# Fitting a nanobody to a Caulacanthus protein

The target is a putative single-stranded DNA binding protein from Caulacanthus, or possibly one domain of it.

Target sequence: MNVFIVTCKIISQPRLLRYKKKPLTTVIVLLYNNKTDKPLYHVTASARGKLGAELFHLYKQGDLVIVEGTIEIKKEKIYLNSSYPKNVKTINLKIITIHPTHHILEFKT

Starting nanobody, 124 residues: DVQLVESGGGLVQPGGSLRLSCAYSGSISGIWAMDWYRQAPGKERELVAGIYISRATDADSTNYADSVKGRFTISRDSAKNTVYLQMNSLKPEDTAVYYCNAGTFTDDGDYDYWGQGTQVTVSS

In silico complex, binder last:
Amino acid sequence: MNVFIVTCKIISQPRLLRYKKKPLTTVIVLLYNNKTDKPLYHVTASARGKLGAELFHLYKQGDLVIVEGTIEIKKEKIYLNSSYPKNVKTINLKIITIHPTHHILEFKT
Amino acid sequence: DVQLVESGGGLVQPGGSLRLSCAYSGSISGIWAMDWYRQAPGKERELVAGIYISRATDADSTNYADSVKGRFTISRDSAKNTVYLQMNSLKPEDTAVYYCNAGTFTDDGDYDYWGQGTQVTVSS
Repeated sequence: MNVFIVTCKIISQPRLLRYKKKPLTTVIVLLYNNKTDKPLYHVTASARGKLGAELFHLYKQGDLVIVEGTIEIKKEKIYLNSSYPKNVKTINLKIITIHPTHHILEFKT
Repeated sequence: DVQLVESGGGLVQPGGSLRLSCAYSGSISGIWAMDWYRQAPGKERELVAGIYISRATDADSTNYADSVKGRFTISRDSAKNTVYLQMNSLKPEDTAVYYCNAGTFTDDGDYDYWGQGTQVTVSS
């Protein structure tokens, strides 16, 4: 299991739901590639429990954050006005820790 | 330490309305969610409605049990530290003790704080 620390921009409103009586919060984030020739990616990031509640309670679309987490690749079936499903791969960032970068940005000046 | 006080229960005829209140005390920054549960005699406690509080957006998220969708509305008044459950089109099967339950940051996001409950009776 690979853990990495990455700067993300939150680009959706946090969405909280319950999973096994605990909070689960998801957001869409923009990941910044550390190589200049790789594209930026939009991925779903998720947090559970206290961290899930915190993500929903304290963060919003537009926030720049530092995330420690793991990447999961999930295969899903999608039905488009048809009985014939299309298989797709999705990337999920499982958040371990999250920190705002607001104070760091204020010190740039 | 959060304290919860429910009020607004009572006896009402079928088709009637009640508004339950859950007043909370303690640090408002420590509460991220408030739920209403109910328990009828001889039945398990069930979730009725929940409200999830965002300080970042001022936009709350709500959910409802299928049995109450379209009839019940959860809302909050942060100035009064109160969460409401507006119950319309009440049915005899809504008869239960209603509890509010708070989600705090003192645990792993578990709901640890319960009120004493308020009785709702729907009877002709």

The site on the target combines a helical stretch from Lys50 to Leu58, the strand residues Leu16, Arg18 and Pro23, and neighbouring loops. The binder approaches it with its three variable loops, CDR1, CDR2 and CDR3. Numbering is sequential along each chain and follows no antibody scheme. Every structure and effect on binding here is a prediction model's presumably reasonable guess, and none is measured.

## 1. p.Gly30Ser + p.Tyr52Asp + p.Phe105Tyr

Binder Tyr52 lies against target Leu16, Arg18 and Phe56 and hydrogen-bonds to the arginine. Binder Phe105 covers target Lys50, Ala53, Glu54 and His57, while binder Gly30 has no regular partner. What follows when all three change?

The modelled interaction gets weaker, so the starting design remains the current lead. No reliable placement emerges. Aspartate could attract the arginine, but losing a ring may cost more, and the other mutations may contribute.

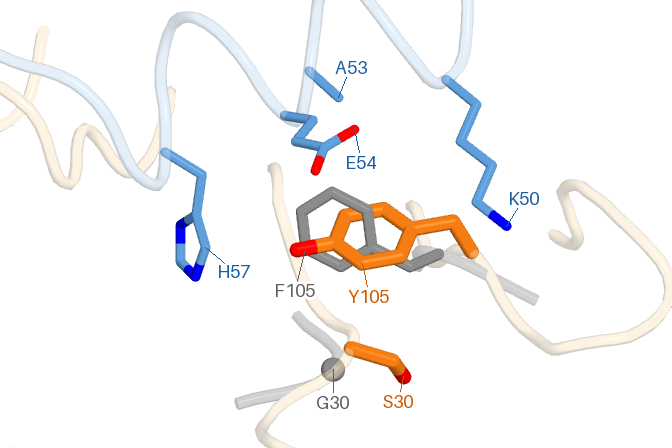
Old side chains are gray, new ones orange and target residues blue in this view of p.Phe105Tyr + p.Gly30Ser, overlaid on the earlier pose with target Lys50, Ala53, Glu54 and His57. Each close-up shows one of several predicted models, with close polar atoms joined by dashes; the text counts only contacts that most of the models share.

## 2. p.Tyr52Phe + p.Arg55Lys

In CDR2, binder Tyr52 hydrogen-bonds to target Arg18, and binder Arg55 rests on target His57, their backbones hydrogen-bonded. What if the ring sheds its hydroxyl and binder Arg55 becomes lysine?

This pair is expected to help greatly, and both mutations are carried forward. Phe52 loses the hydrogen bond but touches target Leu17 as well as Leu16, Arg18 and Phe56. Binder Lys55 keeps its predecessor's contacts. A less polar ring may suit this largely hydrophobic patch, although either mutation could supply the gain.

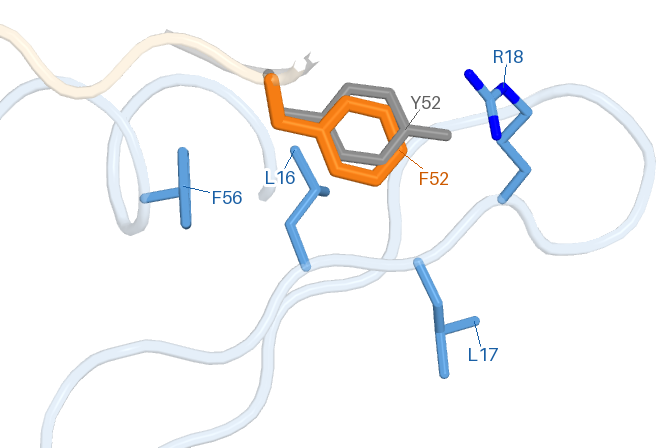
The mutation p.Tyr52Phe is shown with target Leu16, Leu17, Arg18 and Phe56.

## 3. p.Phe52Asp + p.Lys55Arg + p.Phe105Tyr

The binder's Phe52 covers the patch around target Leu16, its Lys55 holds target His57, and its Phe105 lies along the helix. How does an acid at 52 fare alongside arginine and tyrosine?

The modelled interaction gets far weaker, and the variant is dropped. Its position on the target is unresolved. The mutations shared with trial 1, at 52 and 105, are the likely causes, though reverting 55 may add to the loss.

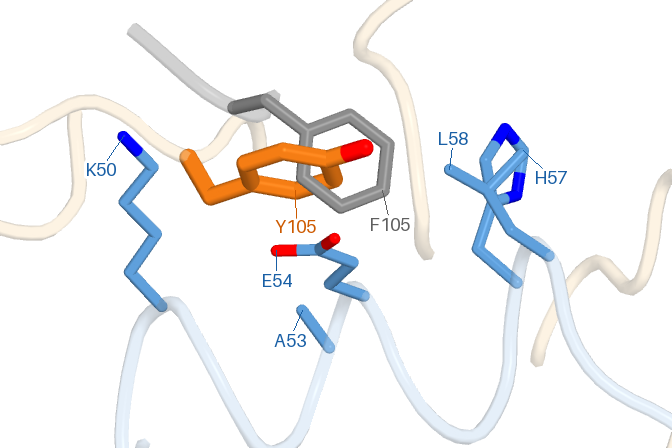
The mutation p.Phe105Tyr is shown with target Lys50, Ala53, Glu54, His57 and Leu58.

## 4. p.Thr57Asn + p.Asp110Thr

Binder Thr57 leans on target Lys60, and Asp110 in CDR3 forms a salt bridge with target Lys22. What comes of placing asparagine at the first position and removing the charge at the second?

The changes are expected to help, and both join the current lead. Binder Asn57 only grazes target Gln13, Tyr59 and Lys60. Binder Thr110 meets target Lys50, which gains hydrogen bonds with the backbone of binder Thr106 and Asp107. A better-seated CDR3 may outweigh the lost salt bridge, but neither mutation is tested alone.

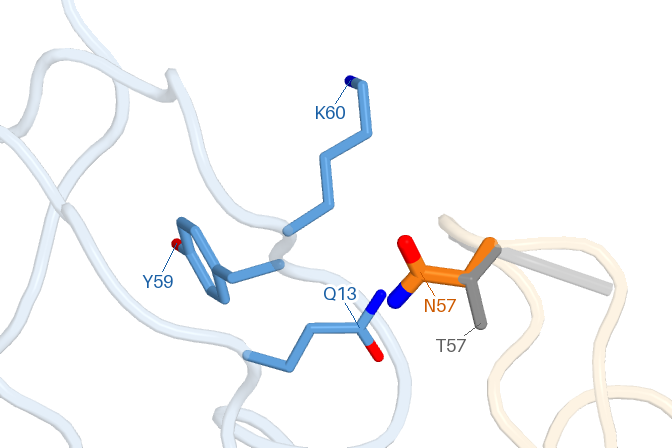
The mutation p.Thr57Asn is shown with target Gln13, Tyr59 and Lys60.

## 5. p.Gly30Thr + p.Lys55Gln

Binder Gly30 brushes target His57, whose backbone pairs with that of binder Lys55. How do threonine and a neutral amide compare?

They are expected to hurt, and neither is kept. Binder Thr30 still makes only slight contact, while binder Gln55 and Ser29 add hydrogen bonds to target His57. However, binder Trp32 loses contact with target Arg18 and His57, and binder Thr106 releases target Lys50. The new bonds may not repay those losses.

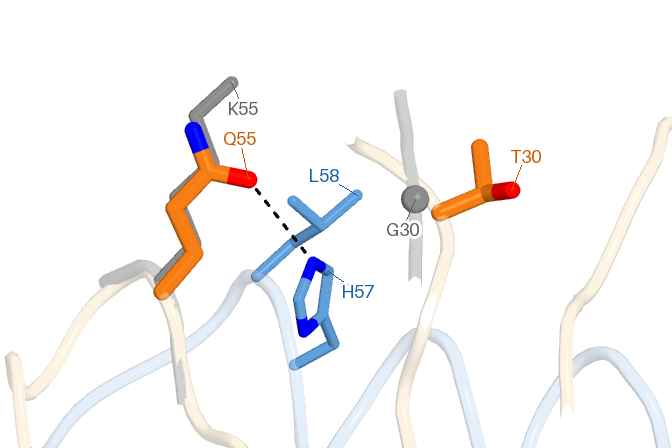
The pair p.Lys55Gln + p.Gly30Thr is shown with target His57 and Leu58.

## 6. p.Trp32Phe + p.Asp35Gln + p.Asp107Pro

In CDR1, Trp32 spans target Leu16, Arg18, Pro23, Ala53 and His57. Binder Asp35 forms a salt bridge with target Arg18, and the backbone of binder Asp107 bonds to target Lys50. What do a smaller ring, an amide and a proline do here?

Together they make the modelled interaction much weaker, so the current lead stands. The variant finds no dependable pose. Losing the salt bridge is a plausible cause, as are reduced packing and proline's constraint on the backbone.

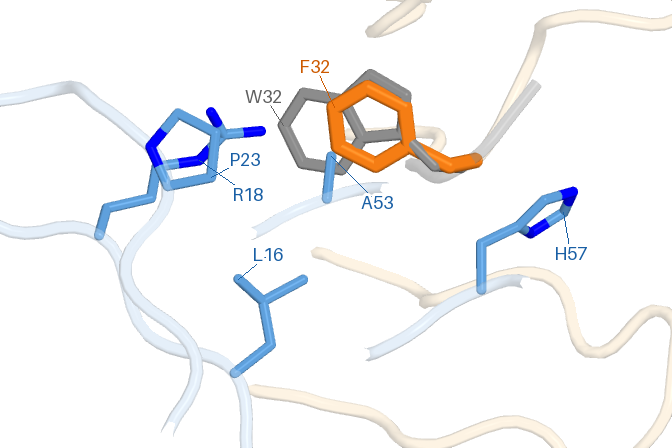
The mutation p.Trp32Phe is overlaid on the earlier pose with target Leu16, Arg18, Pro23, Ala53 and His57.

## 7. p.Lys55Arg + p.Ala56Gly

Binder Lys55 and Ala56 both bond backbone to backbone with target His57, and the alanine touches target Leu58 and Tyr59. Do their side chains matter?

Apparently so: the pair is expected to hurt badly and is discarded. No trustworthy arrangement is predicted. Arginine is compatible with the starting pose, which casts suspicion on glycine's flexibility and missing methyl group, without isolating either.

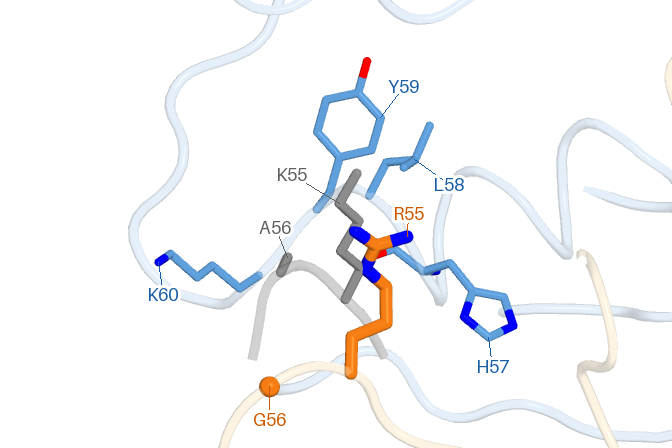
The pair p.Lys55Arg + p.Ala56Gly is shown with target His57, Leu58, Tyr59 and Lys60.

## 8. p.Trp32Tyr + p.Phe52His + p.Gly109Asp

Binder Trp32 and Phe52 both press against target Leu16 and Arg18, while binder Gly109 skims target Lys50. What happens with two more polar rings and an added acid?

The modelled interaction gets stronger, and all three mutations enter the current lead. Binder Tyr32 covers target Leu16, Pro23, Ala53 and His57. Binder His52 touches target Leu16 and Phe56 and hydrogen-bonds to Arg18, whereas binder Asp109 remains marginal. Elsewhere, binder Ser29 and Asn57 gain hydrogen bonds to target His57 and Tyr59 respectively, and binder Thr106 loses its bond. Histidine may usefully combine flat packing with polarity, but the credit belongs to the set.

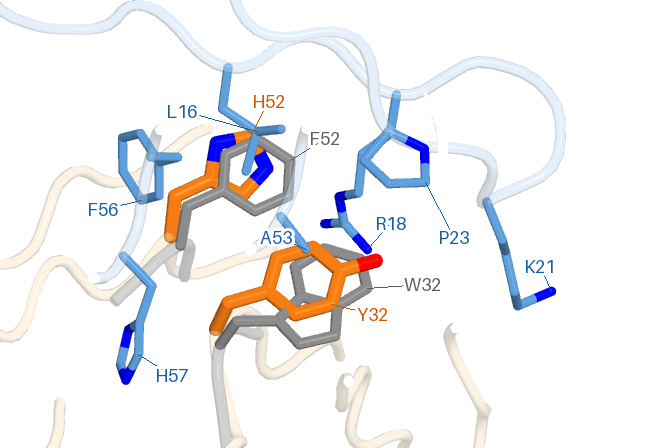
The pair p.Trp32Tyr + p.Phe52His is shown with target Leu16, Arg18, Lys21, Pro23, Ala53, Phe56 and His57.

## 9. p.Tyr32Met + p.Ala56Gln + p.Phe105His

The binder's Tyr32 bridges the target's strands and helix, its Ala56 meets target Leu58 and Tyr59, and its Phe105 covers the helix face. Can methionine, glutamine and histidine fill these roles?

The modelled interaction gets far weaker, and none is retained. With no credible pose, contacts cannot explain the loss. Methionine lacks a flat face, glutamine may crowd the loop, and histidine offers less hydrophobic surface.

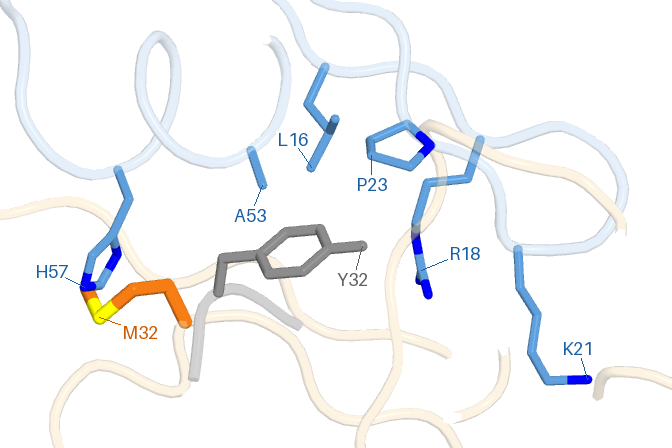
The mutation p.Tyr32Met is overlaid on the earlier pose with target Leu16, Arg18, Lys21, Pro23, Ala53 and His57.

## 10. p.Ser29Ile + p.Asn57Gln + p.Asp112Asn

Binder Ser29 bonds through its backbone to target His57, binder Asn57 engages target Tyr59 and Lys60, and binder Asp112 touches target Lys21. How does the interface respond to changing all three?

This is expected to hurt, leaving the current lead in place. Binder Ile29 has no lasting contact, and binder Gln57 shifts to target Gln13 and the Phe56 backbone. Target Arg18 bonds to binder Asn112 and Asn101 and loses its bond to binder His52. The rearranged network may fit less well.

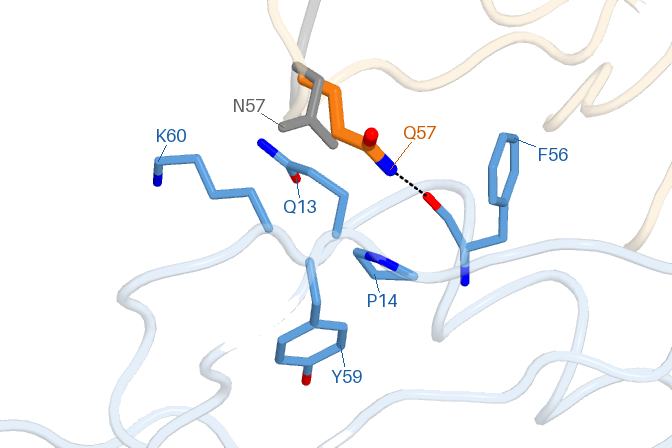
The mutation p.Asn57Gln is shown with target Gln13, Pro14, Phe56, Tyr59 and Lys60.

## 11. p.Asp35Thr + p.Ile53Val + p.Asp109Glu

Binder Asp35 pairs with target Arg18, the backbone of binder Ile53 bonds to target His57, and binder Asp109 just reaches target Lys50. What does one lost charge plus two conservative swaps produce?

The result is a much weaker modelled interaction, and the set is rejected. The binder cannot be placed with confidence. As in trial 6, position 35 loses its acid, making the salt bridge the leading suspect.

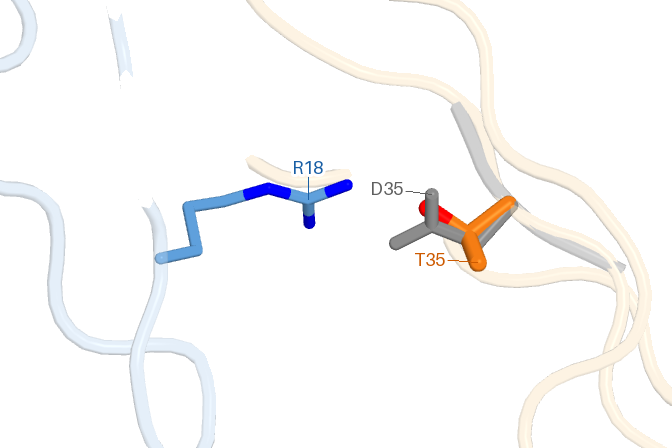
The mutation p.Asp35Thr is overlaid on the earlier pose with target Arg18.

## 12. p.Asp35Ser + p.Ile53Tyr

Binder Asp35 and Ile53 hold target Arg18 and His57 respectively. What if the first shrinks and the second grows?

The pair is expected to hurt severely and is not kept. The binder adopts another pose, with its Ser35 lacking a stable partner and its Tyr53 grazing target His57 and Leu58. Either the missing charge or the added bulk could displace it.

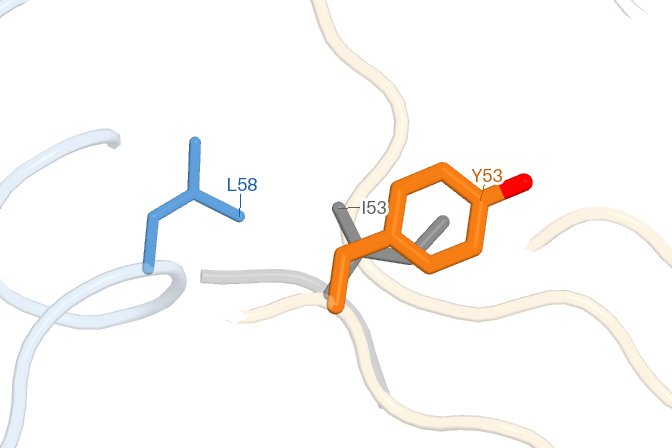
The mutation p.Ile53Tyr is shown with target Leu58, with the earlier binder overlaid on the variant's pose.

## 13. p.Asp35Thr + p.Asp109Asn

Binder Asp35 has its salt bridge to target Arg18, while binder Asp109 hardly meets target Lys50. What does neutralizing both do when binder Ile53 stays intact?

The modelled interaction again gets far weaker, and the current lead stays. No clear pose forms. The only mutation shared with trial 11 is p.Asp35Thr, which strengthens the case for the salt bridge, although position 109 changes in both.

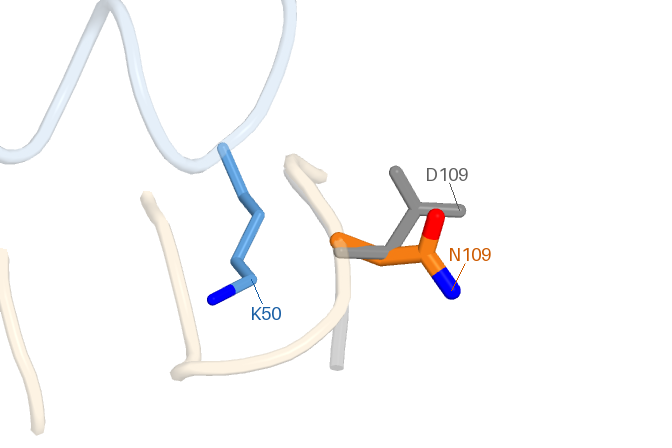
The mutation p.Asp109Asn is overlaid on the earlier pose with target Lys50.

## 14. p.Asp35Asn + p.Phe105Tyr

Binder Asp35 faces target Arg18, and binder Phe105 contacts target Lys50, Ala53, Glu54, His57 and Leu58. Can close chemical relatives stand in for them?

Even these are expected to hurt greatly, and both are dropped. In an altered pose, binder Asn35 has no consistent contact, while binder Tyr105 lies on target Leu16, Ala53 and Phe56 and hydrogen-bonds to His57. Shape without charge seems insufficient at 35, though the new hydroxyl may also drive the move.

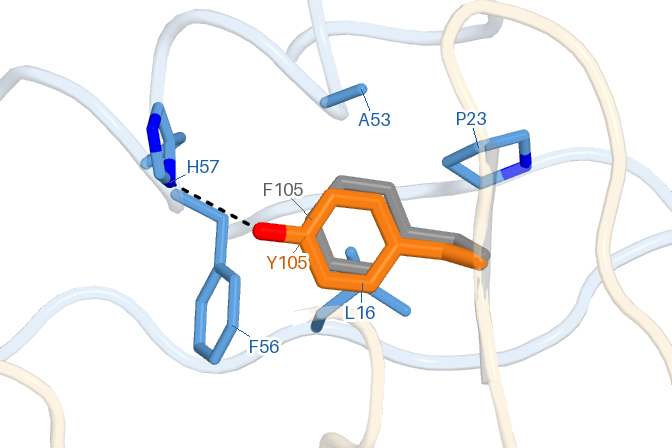
The mutation p.Phe105Tyr is shown with target Leu16, Pro23, Ala53, Phe56 and His57, with the earlier binder overlaid on the variant's pose.

## 15. p.Lys55Thr + p.Asp112Tyr

Binder Lys55 rests on target His57 and bonds to its backbone, and binder Asp112 sits against target Lys21. What happens when both charges go?

The modelled interaction weakens sharply, so neither mutation survives. The binder shifts, leaving its Thr55 disengaged and its Tyr112 against target Glu76. Branched threonine may disturb the backbone pairing, or tyrosine may favor another surface.

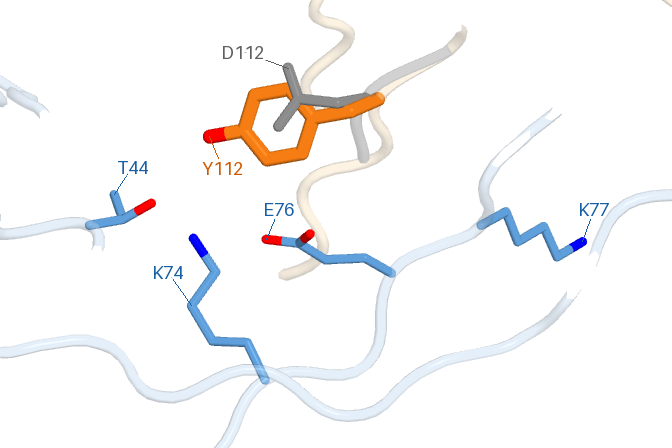
The mutation p.Asp112Tyr is shown with target Thr44, Lys74, Glu76 and Lys77, with the earlier binder overlaid on the variant's pose.

## 16. p.Tyr32Leu + p.Ser54Arg

Binder Tyr32 covers target Leu16, Pro23, Ala53 and His57. Binder Ser54 nestles against target Phe56 and hydrogen-bonds to its backbone. How do leucine and arginine fare?

They are expected to hurt a great deal and are set aside. No convincing placement remains to explain why. Position 32 loses its ring, as in trial 9, and arginine may be too large for serine's place.

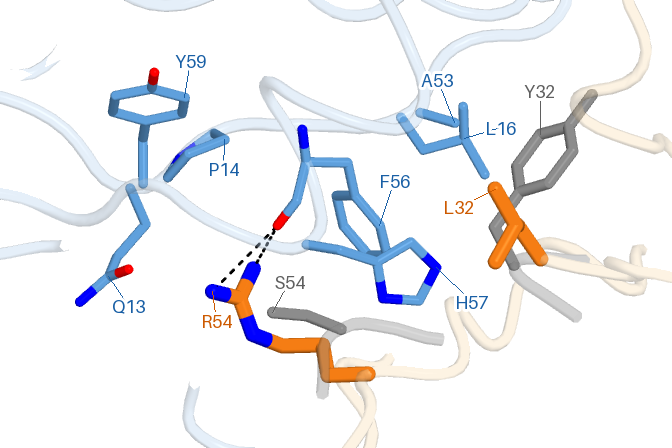
The pair p.Tyr32Leu + p.Ser54Arg is shown with target Gln13, Pro14, Leu16, Ala53, Phe56, His57 and Tyr59.

## What this target wants

The best design comes from trial 8 and differs from the start by p.Trp32Tyr + p.Tyr52His + p.Arg55Lys + p.Thr57Asn + p.Gly109Asp + p.Asp110Thr. Its modelled interaction is far stronger than the starting one, and its interface is confidently predicted.

Final sequence: DVQLVESGGGLVQPGGSLRLSCAYSGSISGIYAMDWYRQAPGKERELVAGIHISKANDADSTNYADSVKGRFTISRDSAKNTVYLQMNSLKPEDTAVYYCNAGTFTDDDTYDYWGQGTQVTVSS

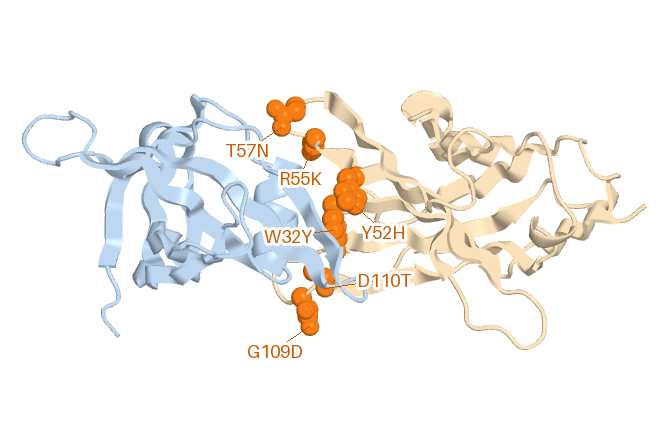
The whole final complex shows the target in pale blue, the binder in pale orange and the side chains that differ from the start as orange spheres.

Because every trial combines mutations, preferences at single positions are inferences. Around target Leu16 and Arg18, the predictions favor aspartate at binder position 35 and rings at 32 and 52, with tyrosine and histidine in the best combination tried. Against the target helix they favor phenylalanine at binder position 105, with threonine at 110 beside target Lys50.

Along target Phe56 to Lys60, they favor a CDR2 that preserves its backbone hydrogen bonds, with isoleucine at 53, small serine and alanine at 54 and 56, lysine at 55 and asparagine at 57. On the binder, they argue against neutralizing 35, removing the rings at 32 or 52, making 105 more polar, adding bulk at 53, 54 or 56, and loosening the loop with glycine at 56.